The binder covers a surface of the arsenate reductase ArsC2, also annotated as a protein-tyrosine-phosphatase, that is made mostly of loops, with a few helical residues alongside. This surface offers a mixture of nonpolar side chains, charged groups and exposed backbone.

Target sequence: MRLLFICVGNTCRSQMAEAVAKSMGHEAESAGTSPGLEVARDAIRVTEDIGIDMSGQYPKSVDNIDSSGFDRIISMGCGVECPALPIDDDWGLEDPVGRGKDFYRSTLEEIKQRLLALQ

The starting design is a helical minibinder of 71 residues: QSDKELFQEFLQALKEGKSELAVRLFEQMIRQMSHKTMNRHFEQAYKDPELRKLIRKFYAENEQFEKVAHQ

Predicted starting complex, target first:
Amino acid sequence: MRLLFICVGNTCRSQMAEAVAKSMGHEAESAGTSPGLEVARDAIRVTEDIGIDMSGQYPKSVDNIDSSGFDRIISMGCGVECPALPIDDDWGLEDPVGRGKDFYRSTLEEIKQRLLALQ
Amino acid sequence: QSDKELFQEFLQALKEGKSELAVRLFEQMIRQMSHKTMNRHFEQAYKDPELRKLIRKFYAENEQFEKVAHQ
């Protein structure tokens, strides 16, 4: 599937979702409504710990994304509204920022379960 | 000093391994640039894999800026 993952910062949840989706054979992108400056270090660490490379990923604005080419557009649950984007699903994931690596790992596992359920 | 010139000085300091200068320039960028302007410059720089590695090393060495990077 071709998947777009959206959150506010595009630094944690949506980035991990993009990486895991790609590792499962999907085409995936992510973006933020107010993107941060860099992908969270803990997001990179926990994802690399399971063998998934995020080195080519970076925060980007939804304003630069053409949403028409995606099969599903998924919100991470950060309370973002994007009127120009037809959101198909909201996963309601808690923000892992500042919660430590174990919380990032639990977020990553939830993302994996959500992606498996899409198949 | 323009936002673009300041950002290029920051990248140059990273390329030269001038860690203390890079910290001072980053702090100046925080004071001078809007969040949107900073994001635009970083997004463009991240298209270059070598700059991406340098910037990530900077954040790894300067954990005090981790919270700023996620805003």

None of these binders has been made or assayed, so every structure and every effect on binding is a prediction. Each candidate adds substitutions to the running best binder and is compared with it.

## Candidate 1: E43I

Problem: Binder Glu43, in helix 3, lies against target Tyr58 and Lys60 and hydrogen bonds to target Asn64. What does E43I do?

Solution: Predicted affinity decreases, and the starting design stays. Ile43 cannot be placed reliably. A branched hydrocarbon probably suits this partly polar patch poorly, since it cannot replace the hydrogen bond.

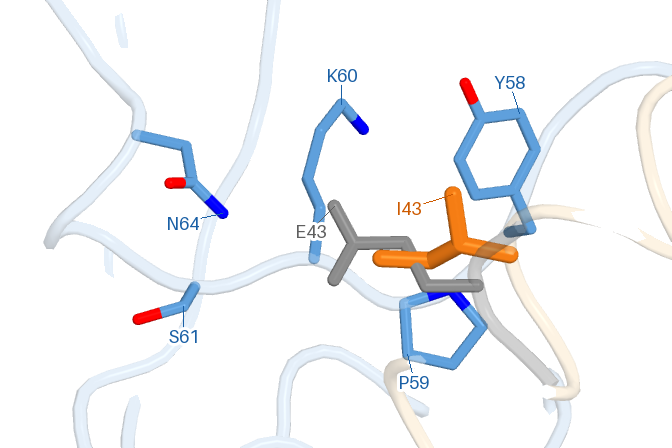
E43I, with the old side chain in gray, the new one in orange, and target Tyr58, Lys60 and Asn64 in blue. Only one of the repeated predictions is pictured each time, with dashes for its possible hydrogen bonds; the text follows the consensus of the predictions, so the two can differ.

## Candidate 2: Y59H

Problem: In helix 4, binder Tyr59 rests on target Glu38. How does the smaller ring of Y59H fare?

Solution: It is predicted to be neutral and is not kept. His59 still meets target Glu38, which suggests that either ring can supply this contact.

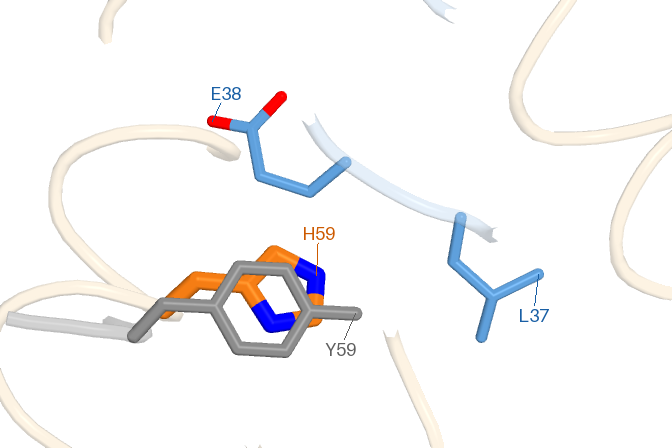
Y59H beside target Leu37 and Glu38.

## Candidate 3: Y46H/A69L

Problem: Binder Tyr46, in helix 3, contacts target Leu37, Glu38 and Tyr58, hydrogen bonding to Glu38 and the Leu37 backbone. Binder Ala69, in helix 5, pairs its backbone with those of target Leu37 and Glu38. What follows from Y46H/A69L?

Solution: Predicted affinity increases greatly, making this the running best. His46 retains the tyrosine's hydrogen bonds and its contact with target Tyr58. Leu69 keeps the backbone bond to target Leu37 and trades the one to Glu38 for packing. A compact polar ring and a larger nonpolar side chain may both fit better, but this candidate cannot separate their effects.

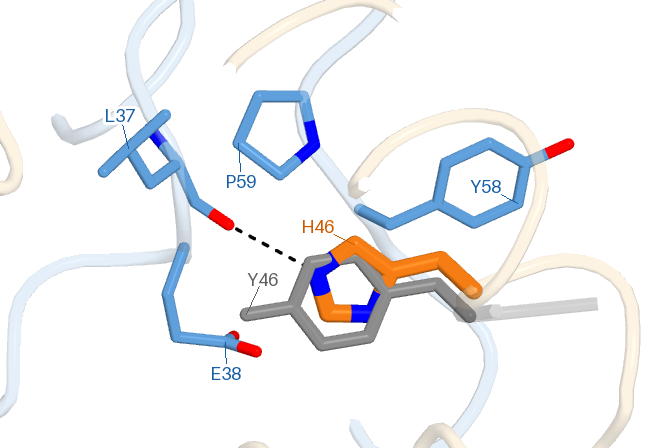
Y46H with target Leu37, Glu38 and Tyr58.

## Candidate 4: H46R

Problem: Binder His46 now touches target Tyr58 and hydrogen bonds to target Glu38 and the Leu37 backbone. What happens with H46R?

Solution: The substitution is predicted to be strongly deleterious. Arg46 bonds to the backbone of target Leu37 and Pro59 but, despite its charge, not to Glu38. Binder Phe42 also loses target Leu37. Arginine may be too long for this site.

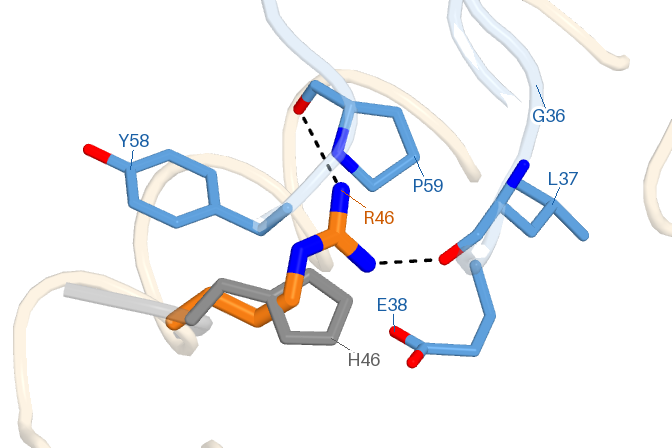
H46R among target Leu37, Glu38, Tyr58 and Pro59.

## Candidate 5: E43D

Problem: In the running best, binder Glu43 meets target Lys60 and hydrogen bonds to target Asn64 and the Ser61 backbone. How does E43D, shorter but equally charged, compare?

Solution: Predicted affinity decreases. Asp43 only grazes the patch and makes neither hydrogen bond, so the position seems to need reach as well as polarity.

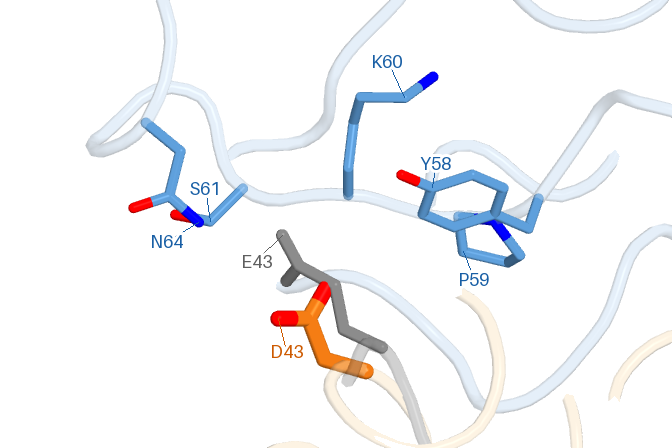
E43D near target Lys60, Ser61 and Asn64.

## Candidate 6: Y59W

Problem: Binder Tyr59 still leans on target Glu38. What is the effect of Y59W?

Solution: It is predicted to be beneficial and joins the running best. Trp59 spans target Leu37 and Glu38, while binder Leu69 gains contact with target Thr11. The broad indole probably covers surface that tyrosine and histidine leave open.

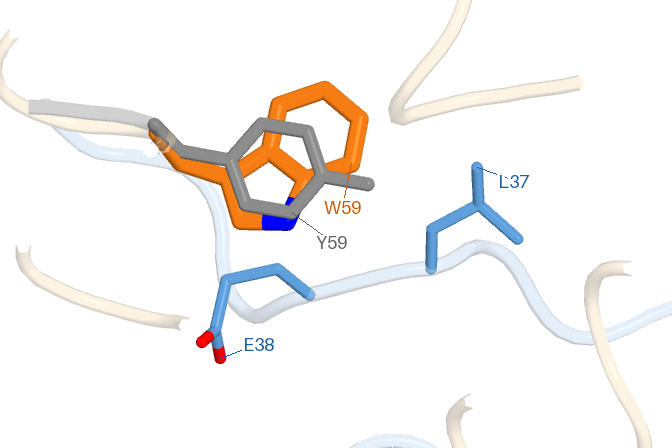
Y59W beside target Leu37 and Glu38.

## Candidate 7: N39K/I55K

Problem: Binder Asn39, in helix 3, touches target Pro35 and hydrogen bonds to its backbone. Binder Ile55, in helix 4, hardly reaches target Glu38. What does N39K/I55K bring?

Solution: Predicted affinity decreases sharply. Lys39 bonds to target Ser34 and contacts Pro35 and Leu37, and Lys55 forms a salt bridge with target Glu38. However, binder Trp59 loses target Leu37, and binder Glu43 loses target Lys60. The lysines may disturb existing packing, though neither can be blamed individually.

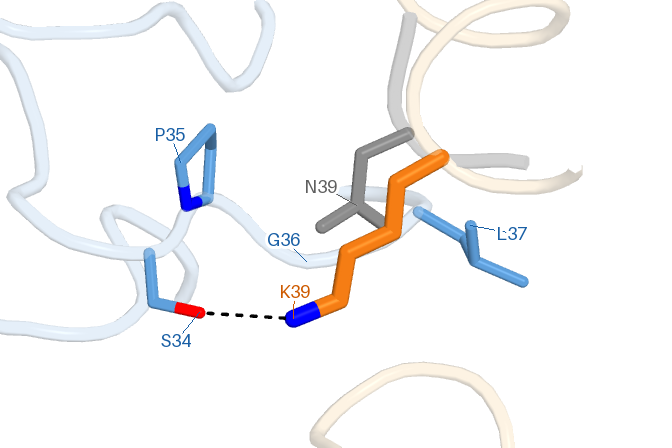
N39K with target Ser34, Pro35 and Leu37.

## Candidate 8: H46Y

Problem: Binder His46 sits against target Glu38 and Tyr58 and hydrogen bonds to that glutamate. What if H46Y restores the original tyrosine?

Solution: The reversal is predicted to be deleterious. Tyr46 engages target Leu37 and Tyr58 but leaves Glu38, and binder Arg56 loses target Ile44. This suggests that histidine fits better and contributes to the gain in candidate 3.

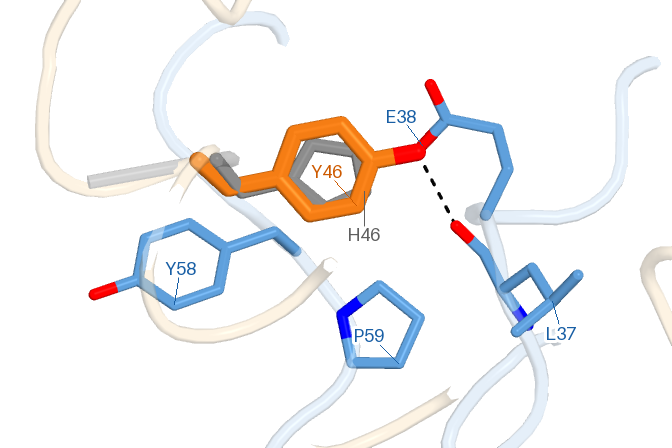
H46Y with target Leu37, Glu38 and Tyr58.

## Candidate 9: F26W/H46N

Problem: Binder Phe26, in helix 2, just brushes target Leu37, while binder His46 engages target Glu38 and Tyr58. How does F26W/H46N fare?

Solution: There is a large decrease in predicted affinity. Trp26 reaches target Leu37, but binder Trp59 loses it, and Asn46 retains only target Tyr58. Asparagine may be too short to hold Glu38, or the tryptophans may compete for space. The paired substitutions leave the cause open.

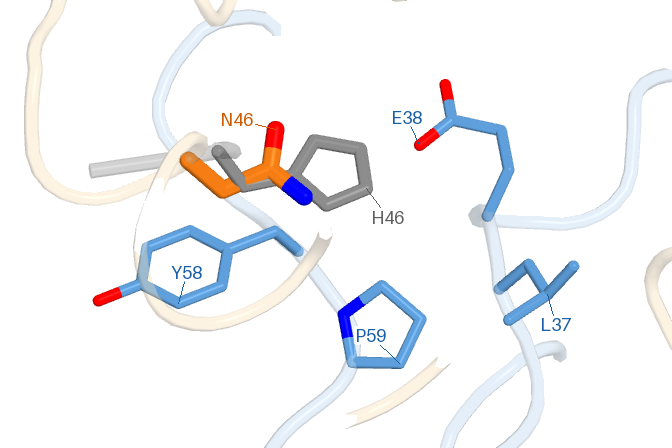
H46N near target Leu37, Glu38 and Tyr58.

## Candidate 10: E43V/L69N

Problem: Binder Glu43 engages target Tyr58, Lys60, Ser61 and Asn64. Binder Leu69 nestles against target Thr11, Glu38 and Ala40 and shares a backbone bond with target Leu37. What does E43V/L69N do?

Solution: The pair is predicted to be deleterious. Val43 makes only glancing contact. Asn69 bonds to the backbone of target Leu37 and Glu38 but gives up Thr11 and Ala40. Lost polar bonds at 43, lost packing at 69, or both could be responsible.

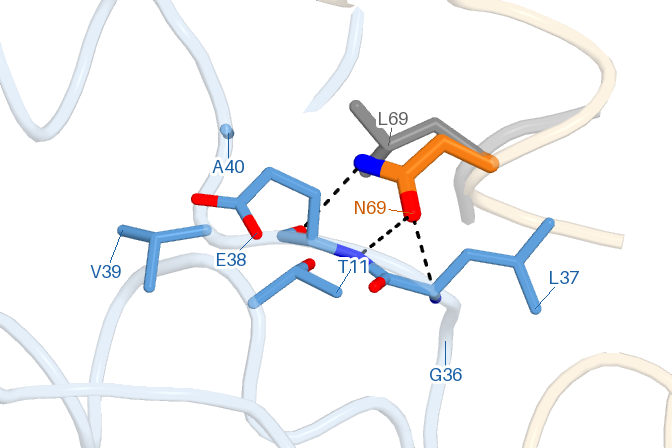
L69N among target Thr11, Leu37, Glu38 and Ala40.

## Candidate 11: H70Q

Problem: In helix 5, binder His70 hydrogen bonds to target Thr11 and lies on target Ala40 and Val97. What comes of H70Q?

Solution: Predicted affinity decreases greatly. Gln70 keeps the same partners, so its own contacts do not explain the result. Elsewhere, binder Leu69 loses target Thr11 and binder Arg56 rearranges, hinting that the ring helps set the binder's position.

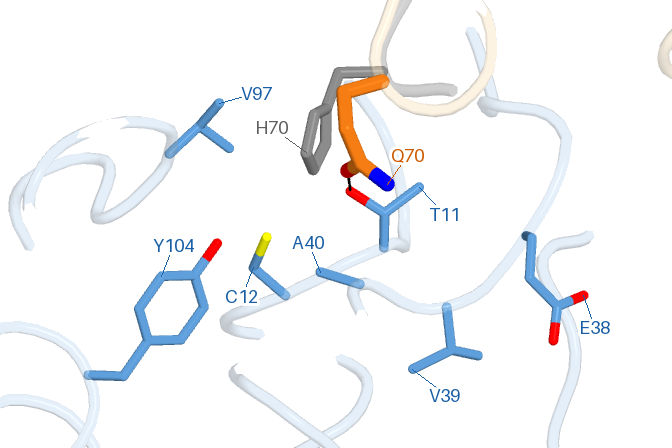
H70Q with target Thr11, Ala40 and Val97.

## Candidate 12: F26R

Problem: Binder Phe26 has only marginal contact with target Leu37. What is the effect of F26R?

Solution: It is predicted to be strongly deleterious. Arg26 finds no lasting partner on the target, and binder Leu69 loses target Thr11. Phenylalanine may support the binder's own helix packing, a role poorly suited to a charged side chain.

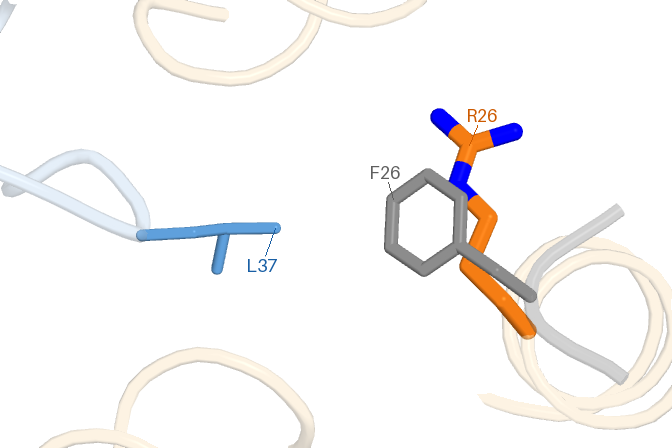
F26R and target Leu37.

## Candidate 13: L69Y

Problem: Binder Leu69 contacts target Thr11, Glu38 and Ala40, with a backbone bond to target Leu37. How does L69Y compare?

Solution: Predicted affinity decreases steeply. Tyr69 rests on target Leu37 alone, without the backbone bond, and binder His70 loses its bond to target Thr11. The bulky ring probably keeps helix 5 from seating closely.

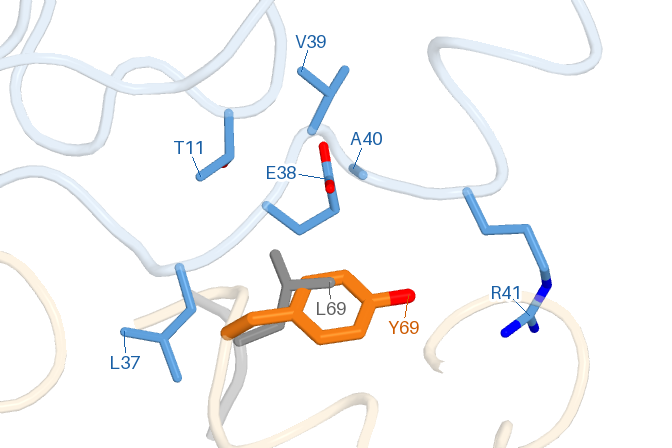
L69Y among target Thr11, Leu37, Glu38 and Ala40.

## Candidate 14: N39Q

Problem: Binder Asn39 lies against target Pro35 and bonds to its backbone. What happens when N39Q lengthens the side chain?

Solution: Predicted affinity increases, and N39Q is carried forward. Gln39 gives up the hydrogen bond but contacts both target Pro35 and Leu37. Covering more nonpolar surface without adding charge may be worth more than that bond.

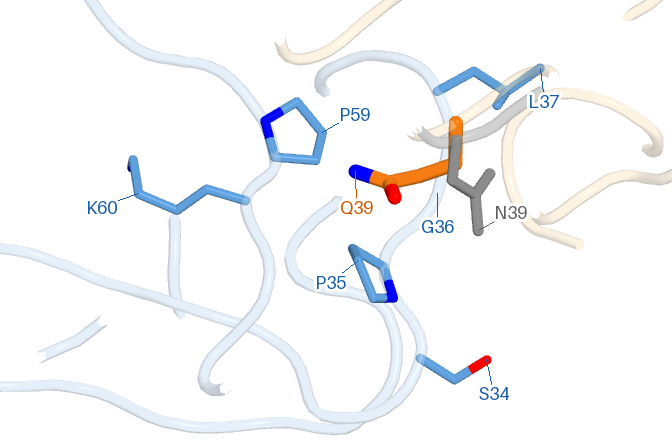
N39Q beside target Pro35, Gly36 and Leu37.

## Candidate 15: H46Y/W59F

Problem: Binder His46 engages target Glu38 and Tyr58, and binder Trp59 covers target Leu37 and Glu38. What follows from H46Y/W59F?

Solution: Together they are predicted to be strongly deleterious. Tyr46 contacts target Leu37 and Tyr58 and here keeps the bond to Glu38. Phe59 reaches only target Glu38, and binder Leu69 loses target Thr11 and Ala40. Thinner packing is a plausible cause, though this candidate alone cannot assign it to either substitution.

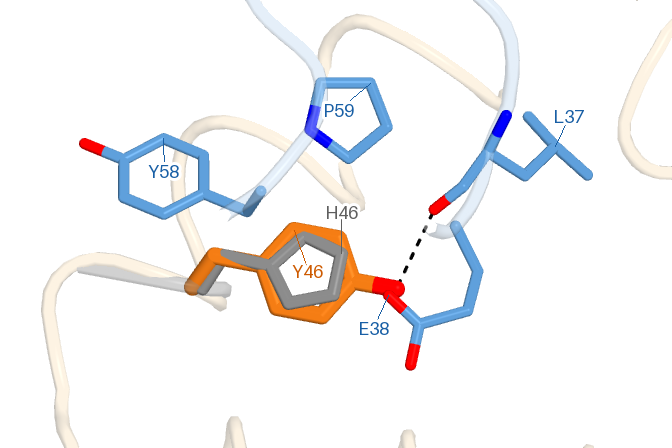
H46Y near target Leu37, Glu38 and Tyr58.

## Candidate 16: I55R

Problem: Binder Ile55 sits at the fringe of target Glu38. What does a positive charge from I55R do?

Solution: Predicted affinity decreases sharply. Arg55 forms a salt bridge with target Glu38, while binder Arg56 loses its own. The new pairing apparently comes at the expense of established contacts, as may also happen with Lys55 in candidate 7.

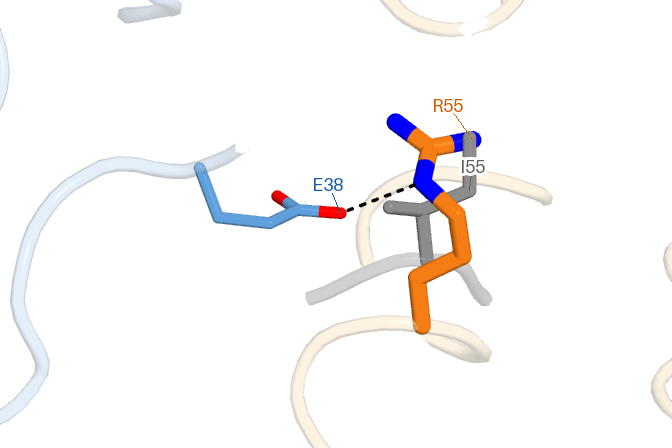
I55R and target Glu38.

## Candidate 17: R56P

Problem: Binder Arg56, in helix 4, forms a salt bridge with target Glu38, touches target Ile44 and bonds to the backbone of target Met54 and Gln57. How does R56P fare?

Solution: It is predicted to be deleterious. Pro56 scarcely meets target Glu38, and a new salt bridge from binder Glu63 to target Arg45 does not appear to compensate. Proline lacks arginine's reach and hydrogen bond donors, and may also strain the helix.

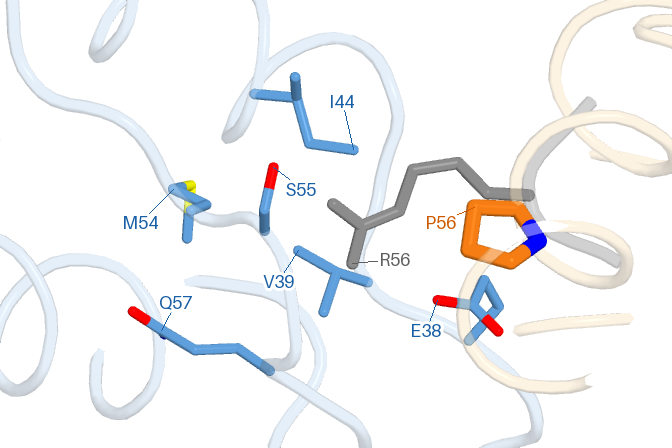
R56P with target Glu38, Ile44, Met54 and Gln57.

## Candidate 18: H46Y

Problem: With Gln39 in the binder, its His46 still bonds to target Glu38 and lies against Glu38 and Tyr58. What does H46Y alone do here?

Solution: Predicted affinity decreases. Tyr46 exchanges target Glu38 for Leu37, and binder Arg56 loses target Ile44 and Met54. Since tyrosine can bond to Glu38 in other designs, histidine's advantage probably involves size and fit. The decrease is smaller than in candidate 15, implying that W59F carries a cost of its own there.

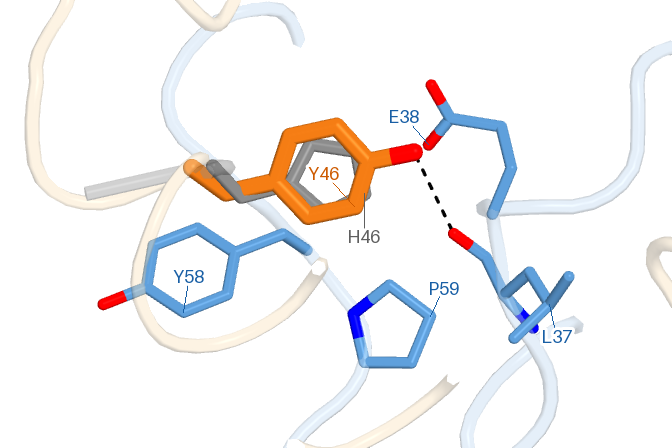
H46Y among target Leu37, Glu38, Tyr58 and Pro59.

## The overall best

Candidate 14, carrying N39Q/Y46H/Y59W/A69L, is the overall best. Its predicted affinity is far above that of the starting design, and its interface is modelled with confidence.

Final sequence: QSDKELFQEFLQALKEGKSELAVRLFEQMIRQMSHKTMQRHFEQAHKDPELRKLIRKFWAENEQFEKVLHQ

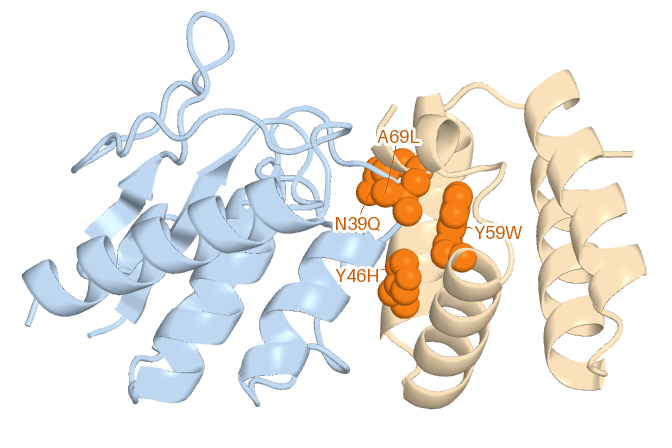
The whole final complex, with the target in pale blue, the binder in pale orange and side chains that differ from the start as orange spheres.

## What this target wants

The predictions favor a binder that surrounds target Leu37 and Glu38. Binder His35, Met38, Gln39 and Phe42 cover the leucine, with glutamine preferred to the shorter asparagine at 39, and a large aromatic, Trp59, spans both target residues. The glutamate is best met by a compact hydrogen bonding ring, binder His46, and a long cation, binder Arg56, which also reaches the target backbone.

On the flanks, the predictions favor a full-length glutamate at binder position 43 for the target loop around Lys60 and Ser61. Near target Thr11, they favor a medium-sized nonpolar leucine at binder position 69 and histidine at 70. Binder Phe26 appears worth keeping despite its marginal contact.

They disfavor shorter or nonpolar side chains at binder position 43, tyrosine or arginine at 46, positive charge at 26 or 55, proline at 56, tyrosine at 69 and glutamine at 70. A new salt bridge or hydrogen bond is no guarantee of higher predicted affinity, especially when neighboring residues lose their contacts as it forms.